Researcher: The target is Immunity protein 35 from Pseudonocardiaceae: MEVTRADAVERARTALQDHYGKDLHDDELGTVVVQEELVEEYPAAWLVPFASEHFIRTGDLNYALVPSVLLVPKDGSPAHYPPSAIPVVEYLENVASGRTQWLG

The starting nanobody is: QVQLQESGGGLVQAGGSLRLSCAASGTISDFDIAGWYRQAPGKERELVAGINSYGIRFYADSVKGRFTISRDNAKNTVYLQMNSLKPEDTAVYYCAVLRVLGGDSRDRKVYWGQGTQVTVSS

Computed backbone of the complex, before any changes:
Amino acid sequence: MEVTRADAVERARTALQDHYGKDLHDDELGTVVVQEELVEEYPAAWLVPFASEHFIRTGDLNYALVPSVLLVPKDGSPAHYPPSAIPVVEYLENVASGRTQWLG
Amino acid sequence: QVQLQESGGGLVQAGGSLRLSCAASGTISDFDIAGWYRQAPGKERELVAGINSYGIRFYADSVKGRFTISRDNAKNTVYLQMNSLKPEDTAVYYCAVLRVLGGDSRDRKVYWGQGTQVTVSS
């Protein structure tokens, strides 16, 4: 059974707690939220964006998060940030074709 | 330092289209986030559209389905295609980019263009 959109959002939220704590809060950038409306589906994974609540409310780039996306593999592998060295679509295509394994 | 130059603004009739360009110059070829903002007289500047380094696009509700942000990394340029323009889209449009230095969110710089006027007549 593949990971659904709803499962991916929850897995992403859990992974963010490992970085931002159970409260999903950064002392400088504020509360972190998953942007469920911006989730994108790819053959091998869900691409799950997240942002600070402050940035969502104001659009102020000083409060934007980097990184701002988690990948949630459909095969149940751990959620992880995309590697910074290659475009995310290329990474996802490489995994789907068997050219590479998940790097997270 | 990064310098941003907007172009493509002007006067257009309602229902028309314009394409804004934001060319970056200087020593920086990458952005972590790029966005278009607008400010109408008497209003606060608002985010219109943004694109991150992963290609995730986001839009203000008022422009969804009408505006499209895109990016040409080879030219270090960000575009805003504006279709089905309405008089309420009249504003000065600004390009902005975020660059995070040092590998995390602790050291960051935001760069702004000077703005380009878009006027939509009824």
């Amino acid at each position: 059974m593949e990971v659904t959109r709803a499962d991916a959002v929850e897995r992403a939220r859990t992974a963010l707690q490992d970085h931002y704590g159970k409260d999903l809060h950064d002392d400088e950038l504020g509360t972190v939220v998953v942007q469920e409306e911006l989730v994108e589906e790819y053959p091998a994974a869900w691409l799950v964006p997240f942002a600070s609540e402050h940035f969502i409310r104001t659009g102020d780039l000083n409060y934007a998060l980097v990184p701002s996306v988690l990948l949630v593999p459909k095969d149940g592998s751990p959620a992880h940030y995309p590697p910074s060295a290659i475009p995310v679509v290329e990474y996802l295509e490489n995994v789907a074709s068997g050219r590479t394994q998940w790097l997270g | 330092q990064v310098q941003l130059q907007e172009s493509g603004g002007g006067l257009v009739q309602a229902g028309g289209s314009l394409r804004l360009s934001c060319a970056a110059s200087g020593t920086i070829s990458d952005f972590d986030i790029a966005g278009w903002y607008r400010q109408a007289p008497g209003k606060e500047r608002e985010l219109v559209a943004g694109i991150n380094s992963y290609g995730i696009r986001f839009y203000a509700d008022s422009v969804k389905g009408r505006f499209t942000i895109s990016r040409d990394n080879a030219k270090n340029t960000v575009y805003l295609q504006m279709n089905s323009l309405k008089p309420e889209d009249t504003a000065v449009y600004y390009c902005a980019v975020l660059r995070v230095l040092g590998g995390d969110s602790r050291d960051r710089k935001v760069y702004w263009g000077q703005g380009t006027q878009v006027t939509v007549s009824s």

Where do they meet?

Modeller: All structures and binding outcomes here are computed predictions, not experimental measurements. Numbering runs sequentially along each chain.

The binder's Ile33, Leu98 and Val110 gather around target Leu61, while its Asp32 and Val100 rest on target Val66. In CDR2, Tyr54, Ile56 and Phe58 cover a largely hydrophobic surface. Binder Tyr37 and Arg108 hydrogen-bond to the target's backbone.

Researcher: Binder Val97, in CDR3, grazes target Leu61. Does V97D leave binding better or worse?

Modeller: Worse, by prediction. Asp97 makes no lasting target contact, and its charge may be poorly tolerated in a hydrophobic position.

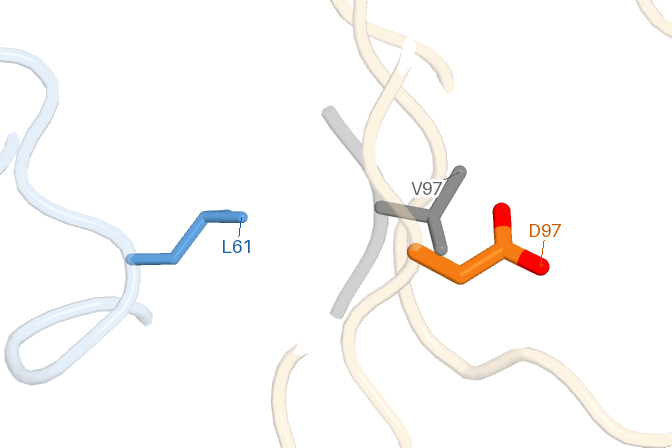
V97D beside target Leu61, with the old side chain gray, the new one orange and the target blue. Only one of the repeated predictions is pictured each time, with dashes for its possible hydrogen bonds; only those that persist from model to model count as bonds in the text.

Researcher: Binder Ser53, in CDR2, has no stable target contact. True or false: S53R weakens binding.

Modeller: False; predicted binding strengthens, and this design becomes the parent. Arg53 brushes target Ser84, and binder Ile56 gains contact with target Leu38. Arginine's reach may help, or the benefit may be indirect.

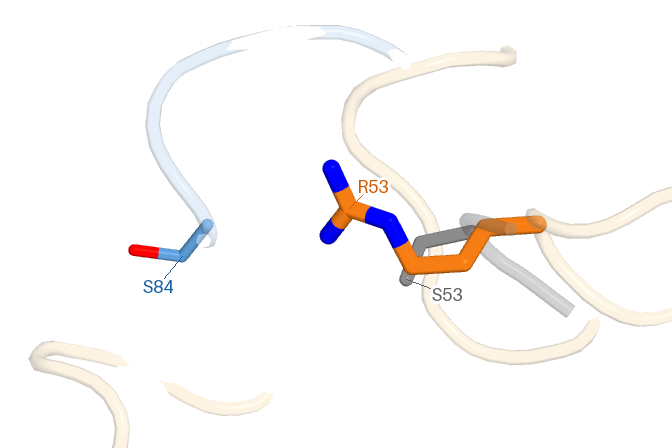
S53R with target Ser84.

Researcher: Binder Arg108, in CDR3, hydrogen-bonds to the backbone of target Leu61, Asn62 and Ala64. True or false: R108K changes binding very little.

Modeller: True, as modelled, so the parent stays. Lys108 keeps only the bond to Ala64, suggesting that the others are dispensable when a long, positive side chain remains.

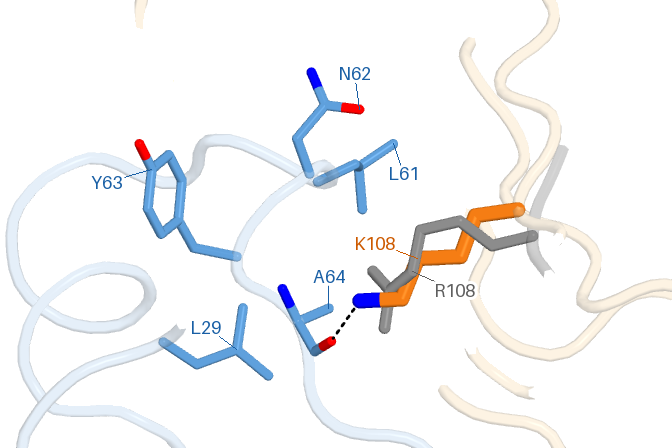
R108K with target Leu61, Asn62 and Ala64.

Researcher: Could V97L, at the binder valine skimming target Leu61, weaken the interaction?

Modeller: Unlikely; it is expected to stay similar, and Val97 remains. Leucine loses the contact just as aspartate does, so aspartate's penalty probably reflects its polarity.

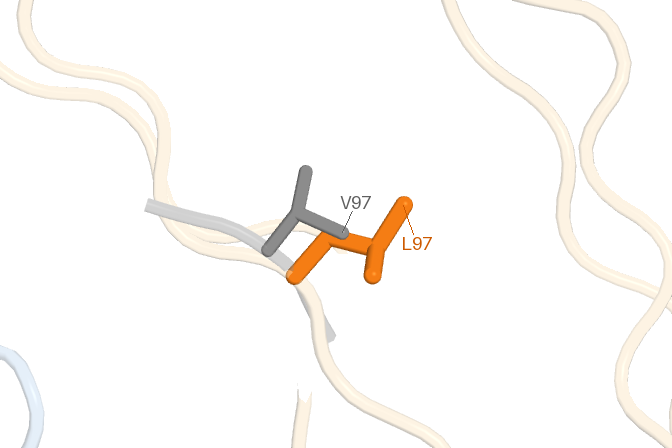
V97L in the binder.

Researcher: Binder Arg53 lightly touches target Ser84. Would R53T count as affinity maturation?

Modeller: No, it erodes predicted affinity. Thr53 has no steady partner on the target and, like serine, may be too short.

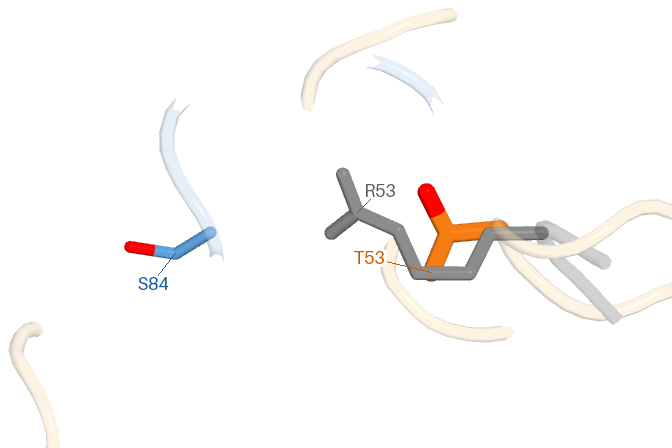
R53T with target Ser84.

Researcher: Binder Ser105, in CDR3, just reaches target Leu29 and Val66. Is S105G better or worse than the parent?

Modeller: Neither; computed binding is about equal, and serine stays. Glycine gives up those faint contacts, which apparently contribute little.

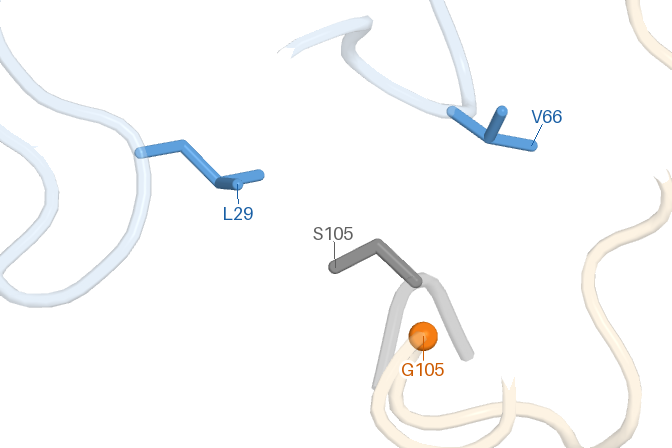
S105G with target Leu29 and Val66.

Researcher: Binder Ile56 sits against target Leu38 and Pro49. True or false: I56V makes a weaker binder.

Modeller: False, it is predicted to be stronger, and I56V joins S53R in the parent. Valine keeps both contacts with one carbon fewer, so it may fit a tight space more comfortably.

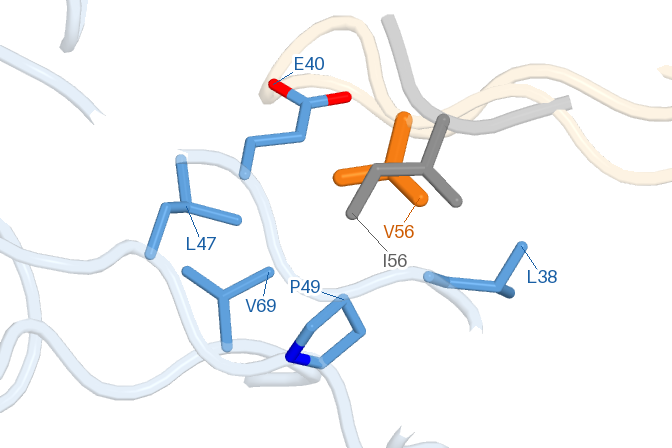
I56V with target Leu38, Glu40 and Pro49.

Researcher: Next door, binder Arg57 grazes target Leu38. True or false: R57H hardly changes binding.

Modeller: False; modelled binding deteriorates. His57 grazes the same leucine, so the contacts don't explain the loss.

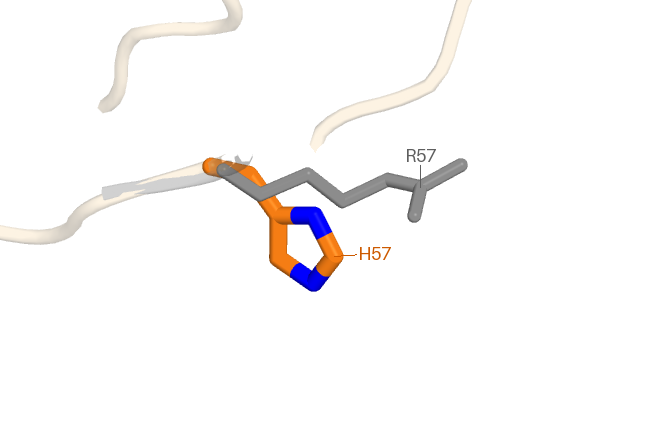
R57H in the binder.

Researcher: Binder Gly102, in CDR3, has no persistent target contact. Could G102S weaken the interaction?

Modeller: Unlikely; the prediction stays similar, and glycine is retained. Serine doesn't engage the target either, which probably explains the indifference.

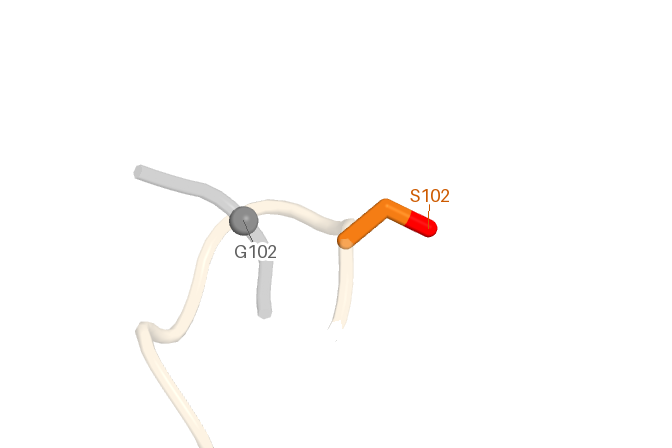
G102S in the binder.

Researcher: Would R53Y mature affinity, replacing the binder arginine that brushes target Ser84?

Modeller: No, computed affinity falls. Tyr53 still brushes Ser84, so reach alone seems insufficient. Arginine's charge or flexibility may be what separates it from serine, threonine and tyrosine.

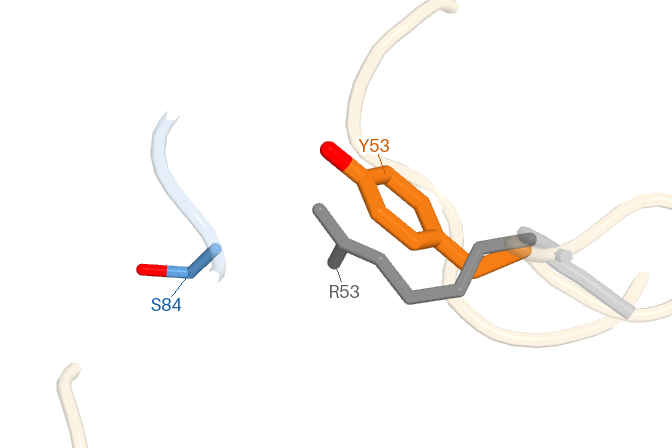
R53Y with target Ser84.

Researcher: Binder Val56 nestles against target Leu38 and Pro49. Does V56L bind better or worse?

Modeller: Far worse, the prediction says. Leu56 keeps both partners and also presses on target Glu40. With valine ahead of isoleucine and leucine well behind valine, the site seems to prefer a compact side chain branched near the backbone.

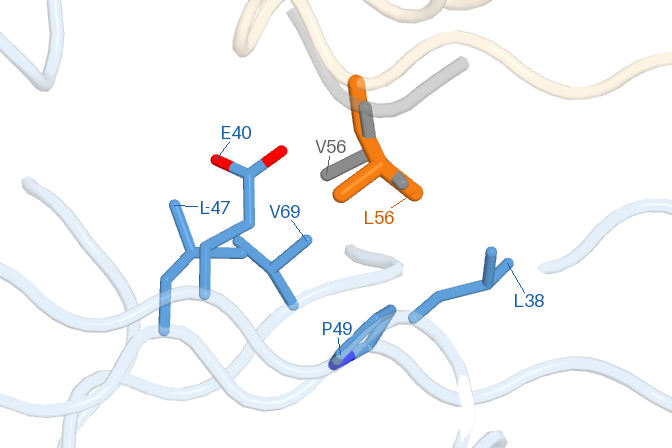
V56L with target Leu38, Glu40 and Pro49.

Researcher: Binder Val100, in CDR3, rests on target Val66. True or false: V100G weakens binding.

Modeller: True, it is predicted to weaken. Gly100 scarcely reaches Val66. Removing the side chain probably costs hydrophobic burial and may loosen the loop.

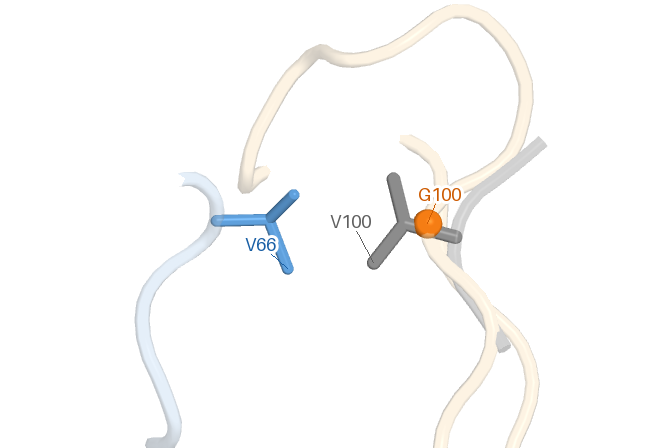
V100G with target Val66.

Researcher: Binder Tyr54 lies across target Val69, Pro82 and Val88. True or false: Y54L makes little difference.

Modeller: False; predicted binding deteriorates sharply. Leu54 holds only Pro82, and binder Val56 trades target Leu38 and Pro49 for Val69. The broad ring likely both covers this patch and keeps CDR2 seated.

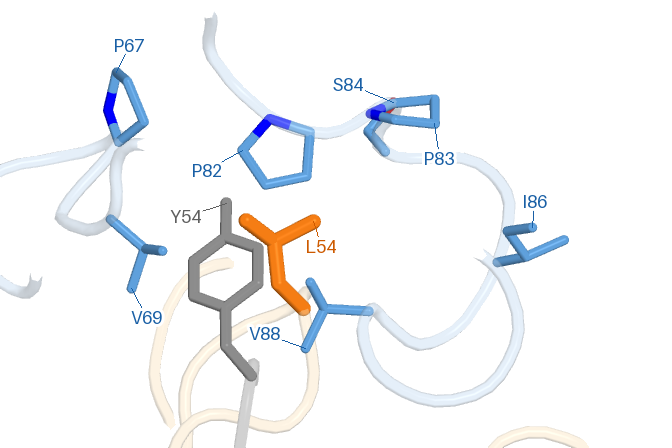
Y54L with target Val69, Pro82 and Val88.

Researcher: Binder Asp32, in CDR1, leans on target Val66. Could D32E weaken the interaction?

Modeller: Unlikely; it is expected to strengthen it, and the mutation enters the parent. Glu32 still meets Val66. Binder Ile33 gains target Phe55, binder Ser105 settles against Val66, and binder Arg53 hydrogen-bonds to the backbone of target Ser84, while binder Arg106 loosens from target Glu28. The longer side chain may let the whole interface seat better.

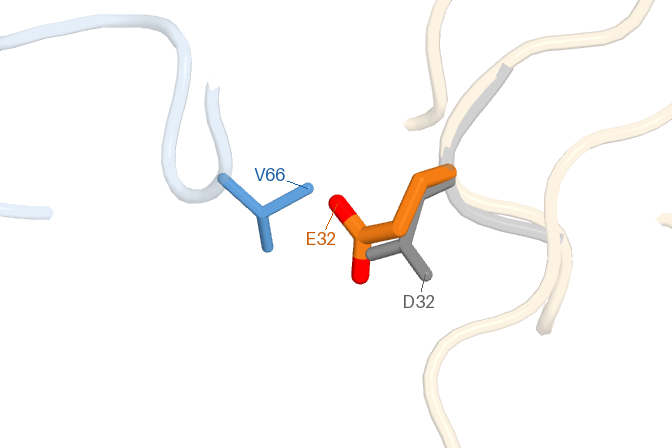
D32E with target Val66.

Researcher: With binder Ser105 now against target Val66, would S105F be affinity-maturing?

Modeller: No, modelled affinity stays flat, and the parent is unchanged. Phe105 touches the same valine, and its bulk apparently adds little.

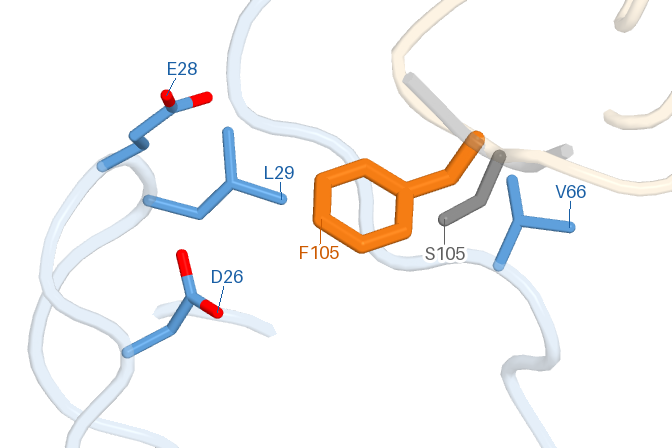
S105F with target Glu28, Leu29 and Val66.

Researcher: Binder Arg106, in CDR3, makes glancing contact with target Glu28. Is R106T better or worse?

Modeller: Neither; predicted binding is about equal, so arginine stays. Thr106 has no steady target contact, suggesting that this pairing of opposite charges matters little.

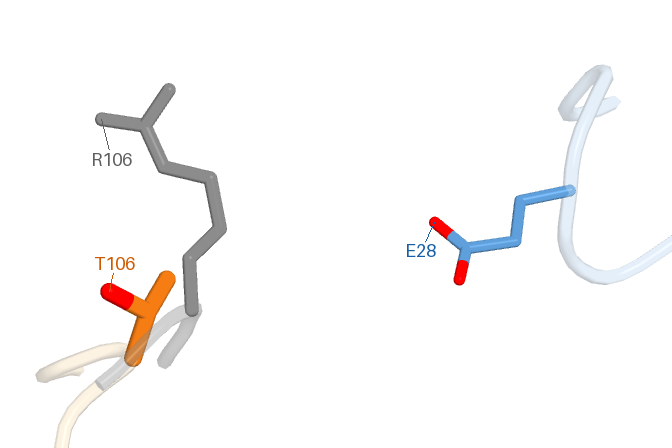
R106T with target Glu28.

Researcher: Which design comes out best overall?

Modeller: D32E/S53R/I56V, predicted to bind far better than the start, with a confidently modelled interface: QVQLQESGGGLVQAGGSLRLSCAASGTISDFEIAGWYRQAPGKERELVAGINRYGVRFYADSVKGRFTISRDNAKNTVYLQMNSLKPEDTAVYYCAVLRVLGGDSRDRKVYWGQGTQVTVSS

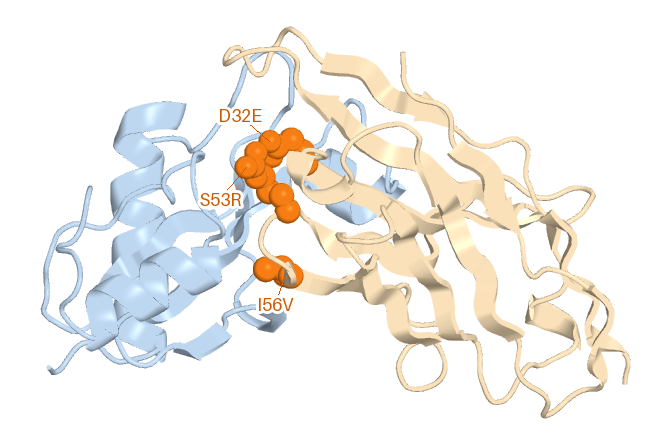
The final complex, with the target pale blue, the binder pale orange and the D32E/S53R/I56V side chains as orange spheres.

Researcher: What does this target want from a binder?

Modeller: The predictions favor closely fitted hydrophobic side chains: aromatic Tyr54 over target Val69, Pro82 and Val88, compact Val56 against target Leu38 and Pro49, and Val100 on target Val66. They also favor glutamate over aspartate at binder position 32, and arginine at 53, reaching the backbone of target Ser84.

Binder Ile33, Leu98 and Val110 surround target Leu61, Phe58 meets target Phe55, and Tyr37 bonds to target Gly59, though no mutation tests them. Binder position 108 accepts arginine or lysine, and 102, 105 and 106 tolerate the substitutions tried.

Above all, the predictions argue against leucine at binder positions 54 and 56. They also disfavor glycine at 100, aspartate at 97, histidine at 57, and threonine or tyrosine at 53.